# Review of a minibinder against a bacterial HNH endonuclease 5 domain-containing protein

The starting design was a 73-residue minibinder with two strands and two helices, modelled against a bacterial HNH endonuclease 5 domain-containing protein.

Target: MKCKLCREEKSLKQSHIIPEFLYSKLYDEKHRFHEIHVDSNRKNKLPQKGVREPLLCGLCEEYFSKFERYASLVLNGGFELIAKKIDGLFYFEGVEYNKFKLFSLSILWRASISSLDFFAEVNLGGHEEIIRKILLSGDAGNEGDYPFILSPILHENEIQEALIVKPTLSAVDQNDAYRFVFGGIVWVFVISNNEVPDVVVQASISKSGVLKMLPWQMSEIGFLVGMAEDAVRNGKL

Starting binder: VKITVKVYPAEDDILLVSEEQAKLLKEAAIRWRGLSAGAGLTEEEQRARRAREEAPDLKRMFRELARKQLGID

Backbone model:
Amino acid sequence: MKCKLCREEKSLKQSHIIPEFLYSKLYDEKHRFHEIHVDSNRKNKLPQKGVREPLLCGLCEEYFSKFERYASLVLNGGFELIAKKIDGLFYFEGVEYNKFKLFSLSILWRASISSLDFFAEVNLGGHEEIIRKILLSGDAGNEGDYPFILSPILHENEIQEALIVKPTLSAVDQNDAYRFVFGGIVWVFVISNNEVPDVVVQASISKSGVLKMLPWQMSEIGFLVGMAEDAVRNGKL
Amino acid sequence: VKITVKVYPAEDDILLVSEEQAKLLKEAAIRWRGLSAGAGLTEEEQRARRAREEAPDLKRMFRELARKQLGID
């Protein structure tokens, strides 16, 4: 079978699209989490593993693992970063632009090539090949190339890390986007066929290594509150 | 700087959650609808409420966010 990244005929490994370290906060003492089917007649499930599928060969899996290990250290406390709050925005300095952006794009790209129902709403079209080449090259490119906006989910001054949401289509002003939720953060990846507005680029990680975040109170996140309301109405929560 | 984000619903929404997060979301669905709808608060009053909550804890919230999500103490 052909590896989706390098396109060589090789034995493929079972790949997580959302890396395993992002599931760690979901598990109970029996290593289970709840899969809530909000709108469907499908029953809720109690899985013991994140979803996986054969996408990449062993070498490409190991290649992506380097970015995932880096991002785990960034997101879970492995590096000293300088943190600032200015006008309601959080800035984290000392993040390696290339590694963090390639980590982020690897999830977006894997979601688009995935055959799993959980990622069925992610369809990058022609951008799929462009991002594949970015990932294969190891160079994350310019700040305006597929920028992403990060919003930590806060409740009572705590980040709500034990939540992963099926990604879906969104928009940032007039640009198509995809909204993911993992790691206690809402990730909005901007997809544009034209030049991305400067204000959107400035909201994304900078080449100088500044990661920016706009916290969002959980009670004000309309899509999340709406999903919870629907789940309760449908007897799923 | 203002960026407008719109999120479109999926055909079949799926949440992966811990038991504790599921309980919190259930409480949010029941309680916060009432607070938002029944508050009768003006926009100014809602802003003031949020500002008071944020102001006393800004430094701690910043440290907790950095420590929990990005590993900064």

The binder's first strand paired with the target's Leu169 and Ala171, and its second ran between the target's His34–Val38 and Ala162–Lys166 segments. Its first helix lay against the target's Met218–Glu229 stretch, while its second reached a hydrophobic patch around the target's Phe90. All structures and binding outcomes here were predicted, and none was measured.

## 1. p.Asp13Pro + p.Val17Asn + p.Leu24Ala

This variant ranked far worse than the start and was dropped. No reliable binding arrangement emerged, so the cause is uncertain. Binder Asp13 and Val17 had formed backbone hydrogen bonds with target Val38 and His34. Proline lacks a backbone NH, and asparagine favors strands less than valine, so that pairing may have suffered. Alanine also shortened a side chain that had touched target His155 and Met218.

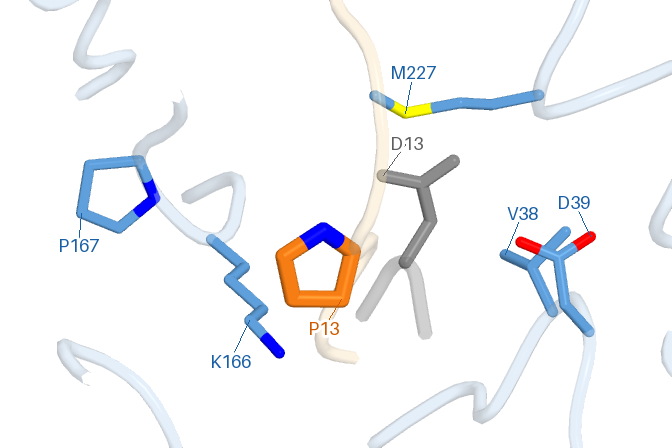
The p.Asp13Pro site, overlaid on the earlier pose near target Val38 and Asp39, with the old side chain gray, the new one orange and target residues blue. Here and below, any dashes link polar atoms that lie close in one sampled model; the text goes by what most predictions agree on, which may be fewer bonds.

## 2. p.Val7Leu + p.Gln21Glu + p.Leu65Met

The ranking was about level, and the start remained the current lead. In the binder's first strand, Leu7 reached target Val188 and Trp216, while binder Glu21 added target Gln160. As the binder repositioned, its Met65 left the target's Phe90 patch for Leu89 and Leu214. Exchanging one hydrophobic surface for another apparently gained little.

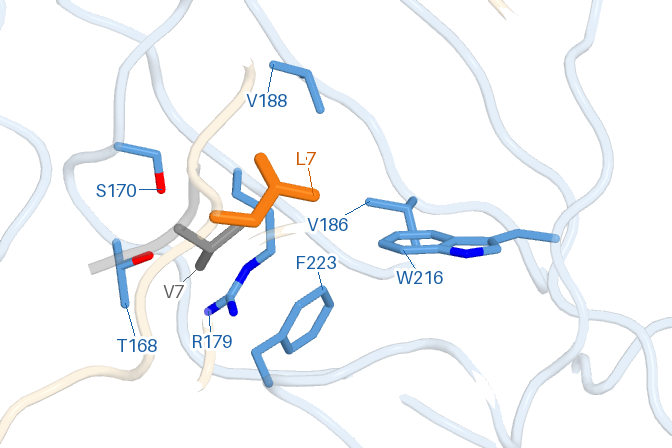
The p.Val7Leu site with target Arg179, Val188, Trp216 and Phe223.

## 3. p.Asp12Thr + p.Leu16Phe + p.Ser18Arg

These mutations came out behind in the prediction and were discarded. Binder Thr12 gave up a hydrogen bond to target Ser40 and made another to Lys166. Binder Phe16 extended to target Tyr23 and Val51, and binder Arg18 bonded to the backbone of target Tyr27. The added contacts did not explain the decline.

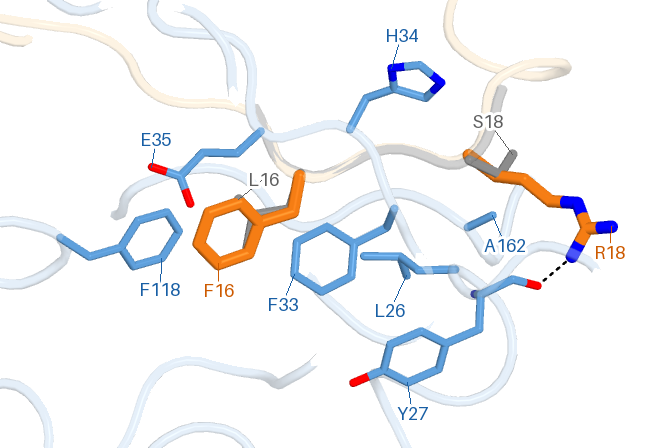
The p.Leu16Phe and p.Ser18Arg sites with target Leu26, Tyr27, Phe33 and Phe118.

## 4. p.Ala39Asp + p.Gln46Arg + p.Leu70Met

The variant ranked better and became the current lead. Binder positions 39 and 46 had made no consistent contact. Now binder Asp39, in a loop, formed a salt bridge with target Arg233, while binder Arg46 lay against target Asp230 and hydrogen-bonded to Asn234. Both also sat near like charges.

The second helix relocated, taking binder residue 70 from target Val74, Leu75, Leu81 and Phe92 to Val199 and Gln202. The new polar contacts may have favored this placement, but no mutation was tested alone.

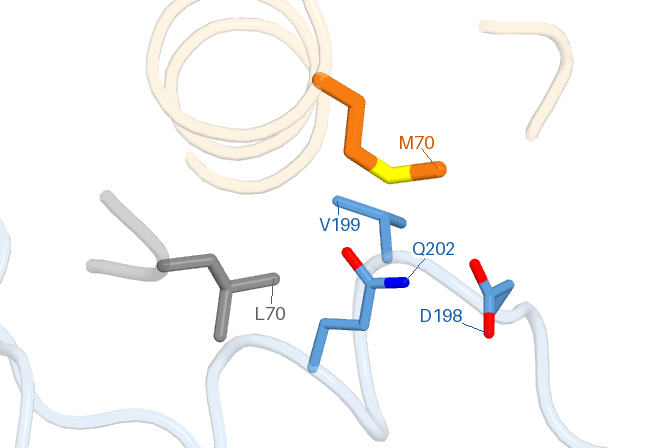
The p.Leu70Met site near target Val199 and Gln202, with the old binder overlaid on the new pose.

## 5. p.Leu16Met + p.Asp57Trp + p.Met70Asn

This set ranked level with the current lead and was not adopted. Binder Met16 kept leucine's contacts, including target Phe33 and Phe118. Binder Trp57 traded hydrogen bonds to the target's Gly222–Phe223 backbone for added packing against Val186 and Ile221. Binder Asn70 lost contact, suggesting that methionine there was dispensable or its loss was offset.

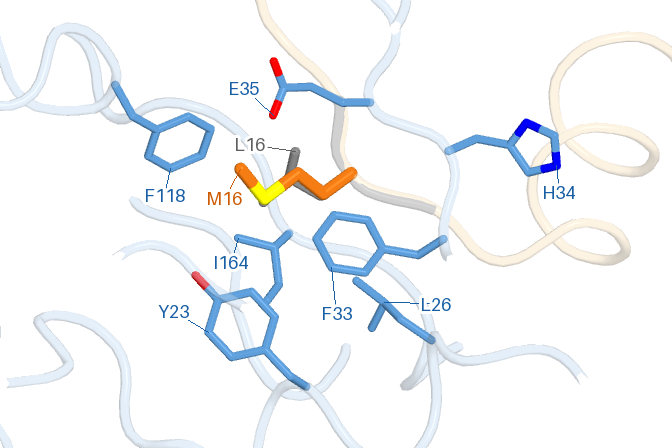
The p.Leu16Met site with target Phe33, Glu35, Phe118 and Ile164.

## 6. p.Leu24Arg + p.Arg50Ser + p.Met70Ile

The prediction put this variant behind, so the current lead stood. In the second helix, binder Arg50 had bridged target Asp39 and Asp230, whereas serine only hydrogen-bonded to target Ser219. Binder Arg24 swapped packing for polar contacts with target Glu158 and Gln160, and binder Ile70 moved to target Phe79–Leu81. Removing the charge at position 50 may have loosened the helix.

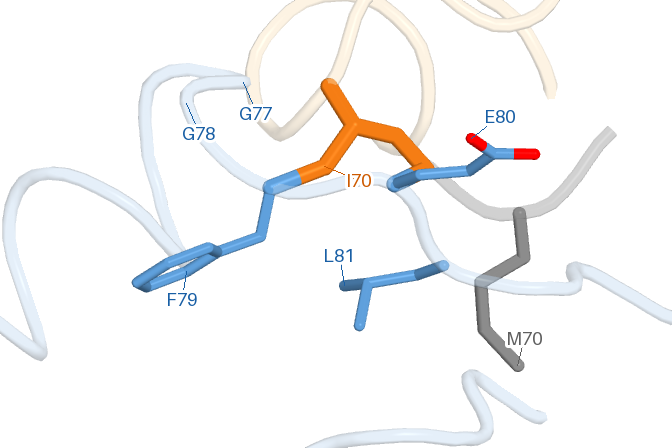
The p.Met70Ile site near target Phe79, Glu80 and Leu81, with the old binder overlaid on the new pose.

## 7. p.Lys2Arg + p.Leu15Arg + p.Glu19Trp

This combination ranked worse and was set aside. Binder Arg15 kept its strand pairing with target Ile36 but put a charge among target Leu163, Val165 and Met227, probably a poor fit despite a hydrogen bond to the Leu224 backbone. Binder Trp19 lost glutamate's hydrogen bond to target His34. Binder position 2 stayed peripheral.

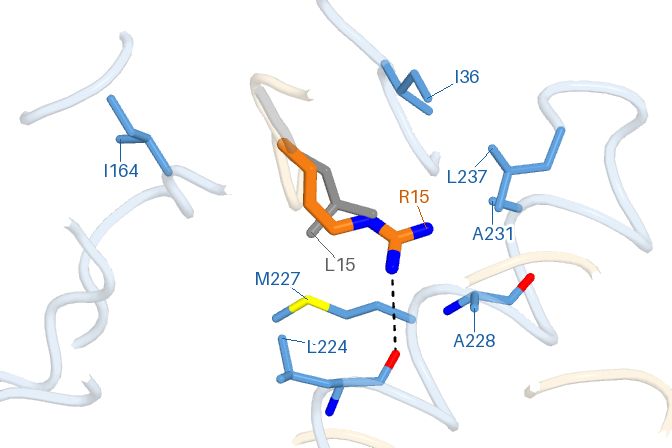
The p.Leu15Arg site with target Ile36, Leu224, Met227 and Ala228.

## 8. p.Ala10Asp + p.Ile14Thr + p.Arg60Ile

The ranking barely moved, and the current lead was kept. Binder Asp10 gained a salt bridge to target Lys166 but sat near target Glu121, effects that may have cancelled. Binder Thr14, β-branched like isoleucine, preserved the strand pairing and hydrogen-bonded to target His37. Binder Ile60 still touched target Trp216.

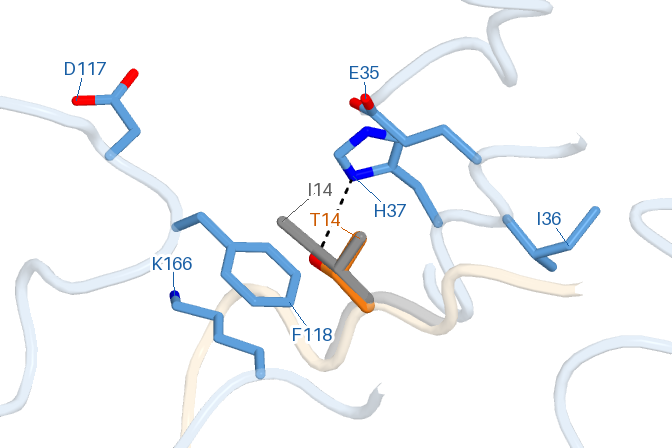
The p.Ile14Thr site with target His37, Phe118 and Lys166.

## 9. p.Lys2Tyr + p.Gln21Pro + p.Met70Glu

Here the variant came out behind and was not retained. Binder Pro21 lost the hydrogen bond to target Gln160 and may have strained the first helix. Binder Glu70 left target Val199 and Gln202, though asparagine had done so without an overall penalty. Binder Tyr2 only grazed target Asp173.

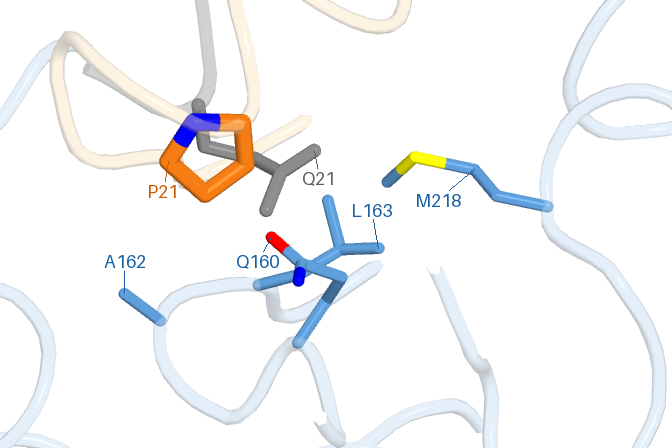
The p.Gln21Pro site with target Gln160, Ala162 and Leu163.

## 10. p.Ala10Ser + p.Trp32Phe + p.Arg46Gln

The variant ranked below the current lead and was dropped. Binder Ser10 hydrogen-bonded to target Glu121, and binder Phe32 kept target Val225 while adding Glu229. Returning binder position 46 to glutamine removed its contacts with target Asp230 and Asn234. That loss was the plainest candidate, consistent with arginine having helped in variant 4.

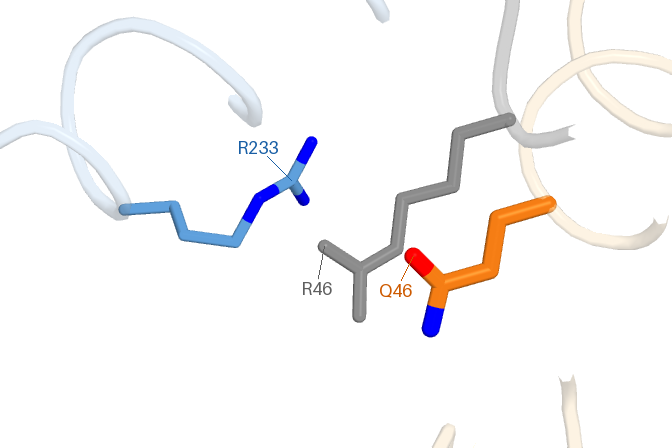
The p.Arg46Gln site near target Arg233, with the old binder overlaid on the new pose.

## 11. p.Lys6Asp + p.Glu11Lys + p.Arg60Glu

These charge reversals ranked worse and went no further. Binder residues 6 and 11 kept their backbone bonds to target Ala171 and Glu121. Binder Glu60, however, lost both target Trp216 and the Glu220 backbone. Since isoleucine had kept the tryptophan contact in a level variant, that packing may have mattered more than the hydrogen bond.

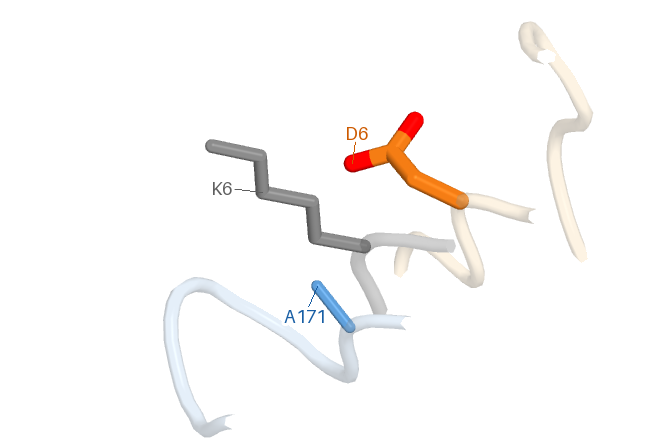
The p.Lys6Asp site near target Ala171, with the old binder overlaid on the new pose.

## 12. p.Ala10Ser + p.Gln21Ile + p.Glu53Asp

This variant came out ahead in the prediction and took over as the current lead. In the first helix, binder Ile21 replaced a hydrogen bond to target Gln160 with packing across Gln160, Ala162 and Leu163. Binder Ser10 again bonded to target Glu121, and binder Asp53 made no lasting contact. Because Ser10 had also appeared in a losing variant, the wider nonpolar contact at position 21 was an attractive but unproven explanation.

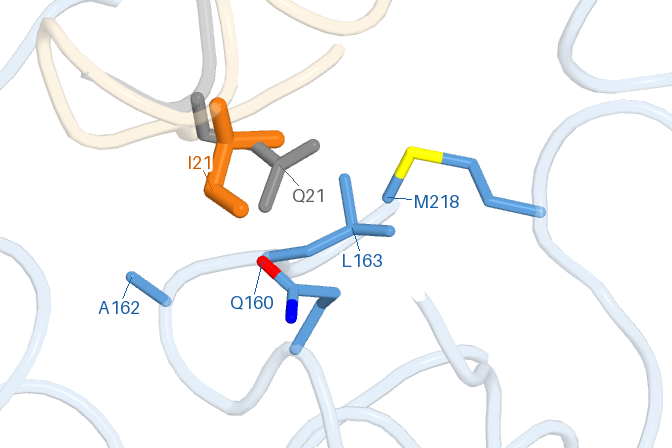
The p.Gln21Ile site with target Gln160, Ala162 and Leu163.

## 13. p.Asp12Glu + p.Arg47Phe + p.Phe62Met

A far worse ranking ruled this variant out. The longer binder Glu12 lost aspartate's hydrogen bond to target His37 and salt bridge to Arg42. Binder Phe47 could not replace the salt bridge to target Asp39, and binder Met62 left the hydrophobic site formed by target Ile149, Val172 and Val200. The binder moved, plausibly because several anchors failed together.

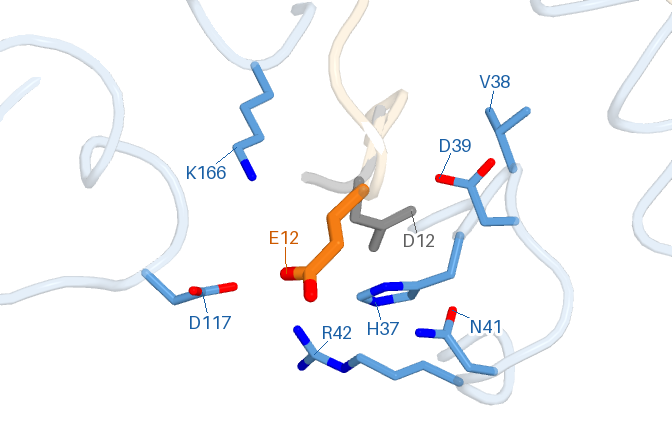
The p.Asp12Glu site with target His37, Asp39, Arg42 and Asp117.

## 14. p.Arg33Asn + p.Glu54Trp + p.Leu65Val

The result was essentially a tie, leaving the current lead in place. Binder Asn33 lost the salt bridge to target Glu229. Binder Trp54 gave up another, to target Arg179, but spread over target Val188, Trp216 and Phe223, which may have compensated. The smaller binder Val65 retained hydrophobic contact through target Val199 and Ala203.

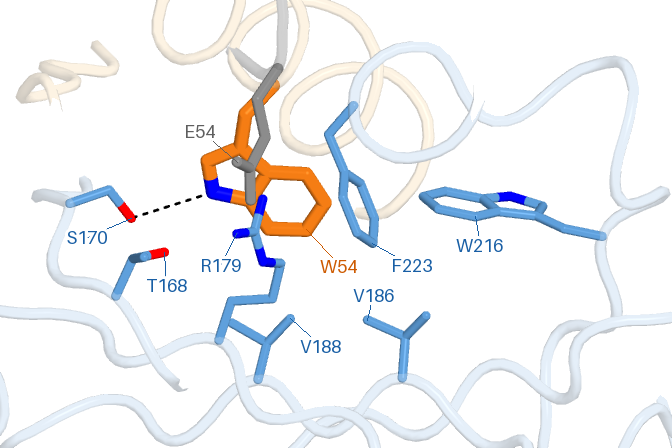
The p.Glu54Trp site with target Arg179, Val188, Trp216 and Phe223.

## 15. p.Glu11Asp + p.Glu54Ala + p.Asp57Asn

This variant fell behind in the prediction and was discarded. Binder Ala54 also lost the bridge to target Arg179, without tryptophan's bulk to make up for it. Binder Asn57 kept its bond to the backbone of target Gly222 but lost Phe223, and binder Asp11 lost its bond to target Glu121. These small losses may have accumulated.

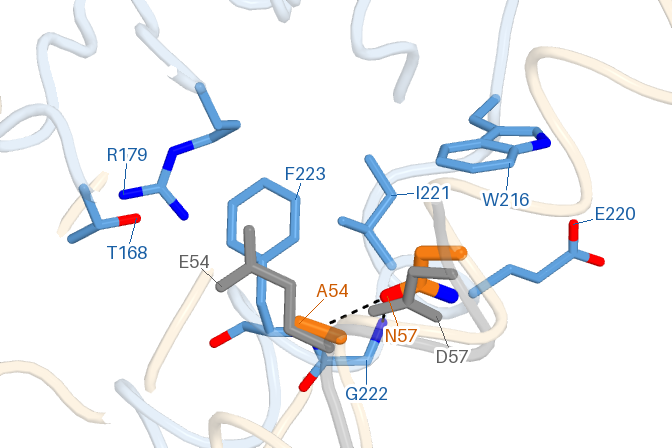
The p.Asp57Asn and p.Glu54Ala sites with target Arg179, Trp216, Gly222 and Phe223.

## 16. p.Leu25Tyr + p.Arg47Lys + p.Arg50Trp

The variant ranked far worse, and the current lead was unchanged. Binder Lys47, though still positive, no longer held target Asp39. Binder Trp50 rested against target Gly222 and Gly226 but lost the bridges to Asp39 and Asp230, while binder Tyr25 exchanged target Leu224 for Ala228. The binder shifted, again suggesting that these arginines located the second helix.

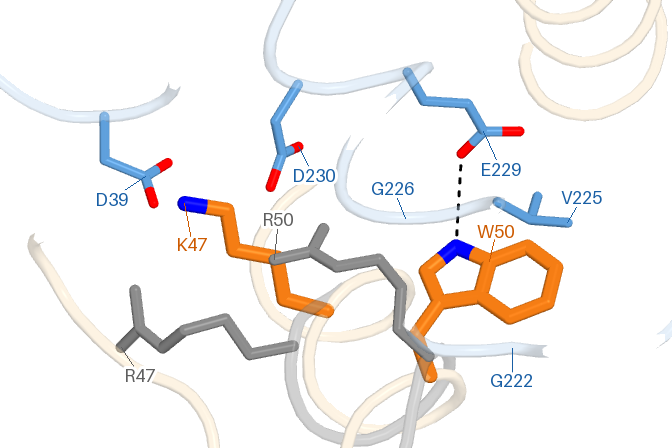
The p.Arg50Trp and p.Arg47Lys sites near target Asp39, Gly226 and Asp230, with the old binder overlaid on the new pose.

## What this target wants from a binder

Variant 12 was the best overall and ranked far better than the start, with a confidently predicted interface. It carried p.Ala10Ser + p.Gln21Ile + p.Ala39Asp + p.Gln46Arg + p.Glu53Asp + p.Leu70Met.

Final binder: VKITVKVYPSEDDILLVSEEIAKLLKEAAIRWRGLSAGDGLTEEERRARRARDEAPDLKRMFRELARKQMGID

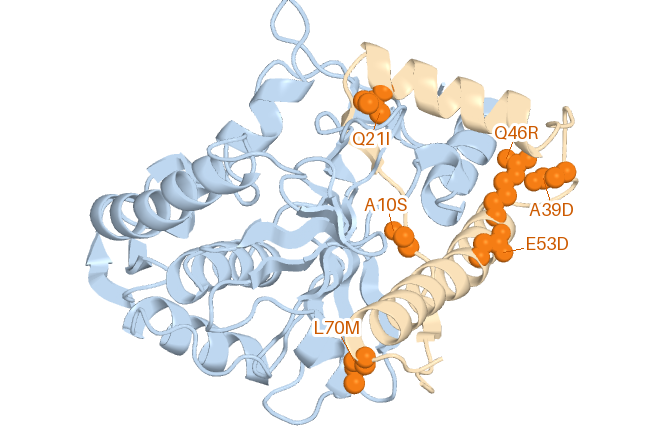
The final complex, with the target pale blue, the binder pale orange and side chains differing from the start as orange spheres.

The predictions favored intact backbone pairing along binder residues 4–8 and 13–18, with hydrophobic side chains at 15 and 16 and aspartate at 12 facing target His37 and Arg42. They also favored isoleucine at binder position 21, against target Ala162 and Leu163.

Arginines at binder positions 46, 47 and 50 suited the target's Asp39 and Asp230 region, with binder Asp39 opposite target Arg233. Further along the second helix, binder Met61, Phe62 and Leu65 covered the hydrophobic surface around target Ile149. Binder positions 54 and 57 accepted either an acid or tryptophan near target Phe223.

The predictions argued against proline at binder positions 13 or 21, a charge at 15, alanine at 54, glutamate at 60, and replacing Asp12, Leu24, Phe62 or the three arginines. Because mutations always came in groups, each of these preferences remained an inference.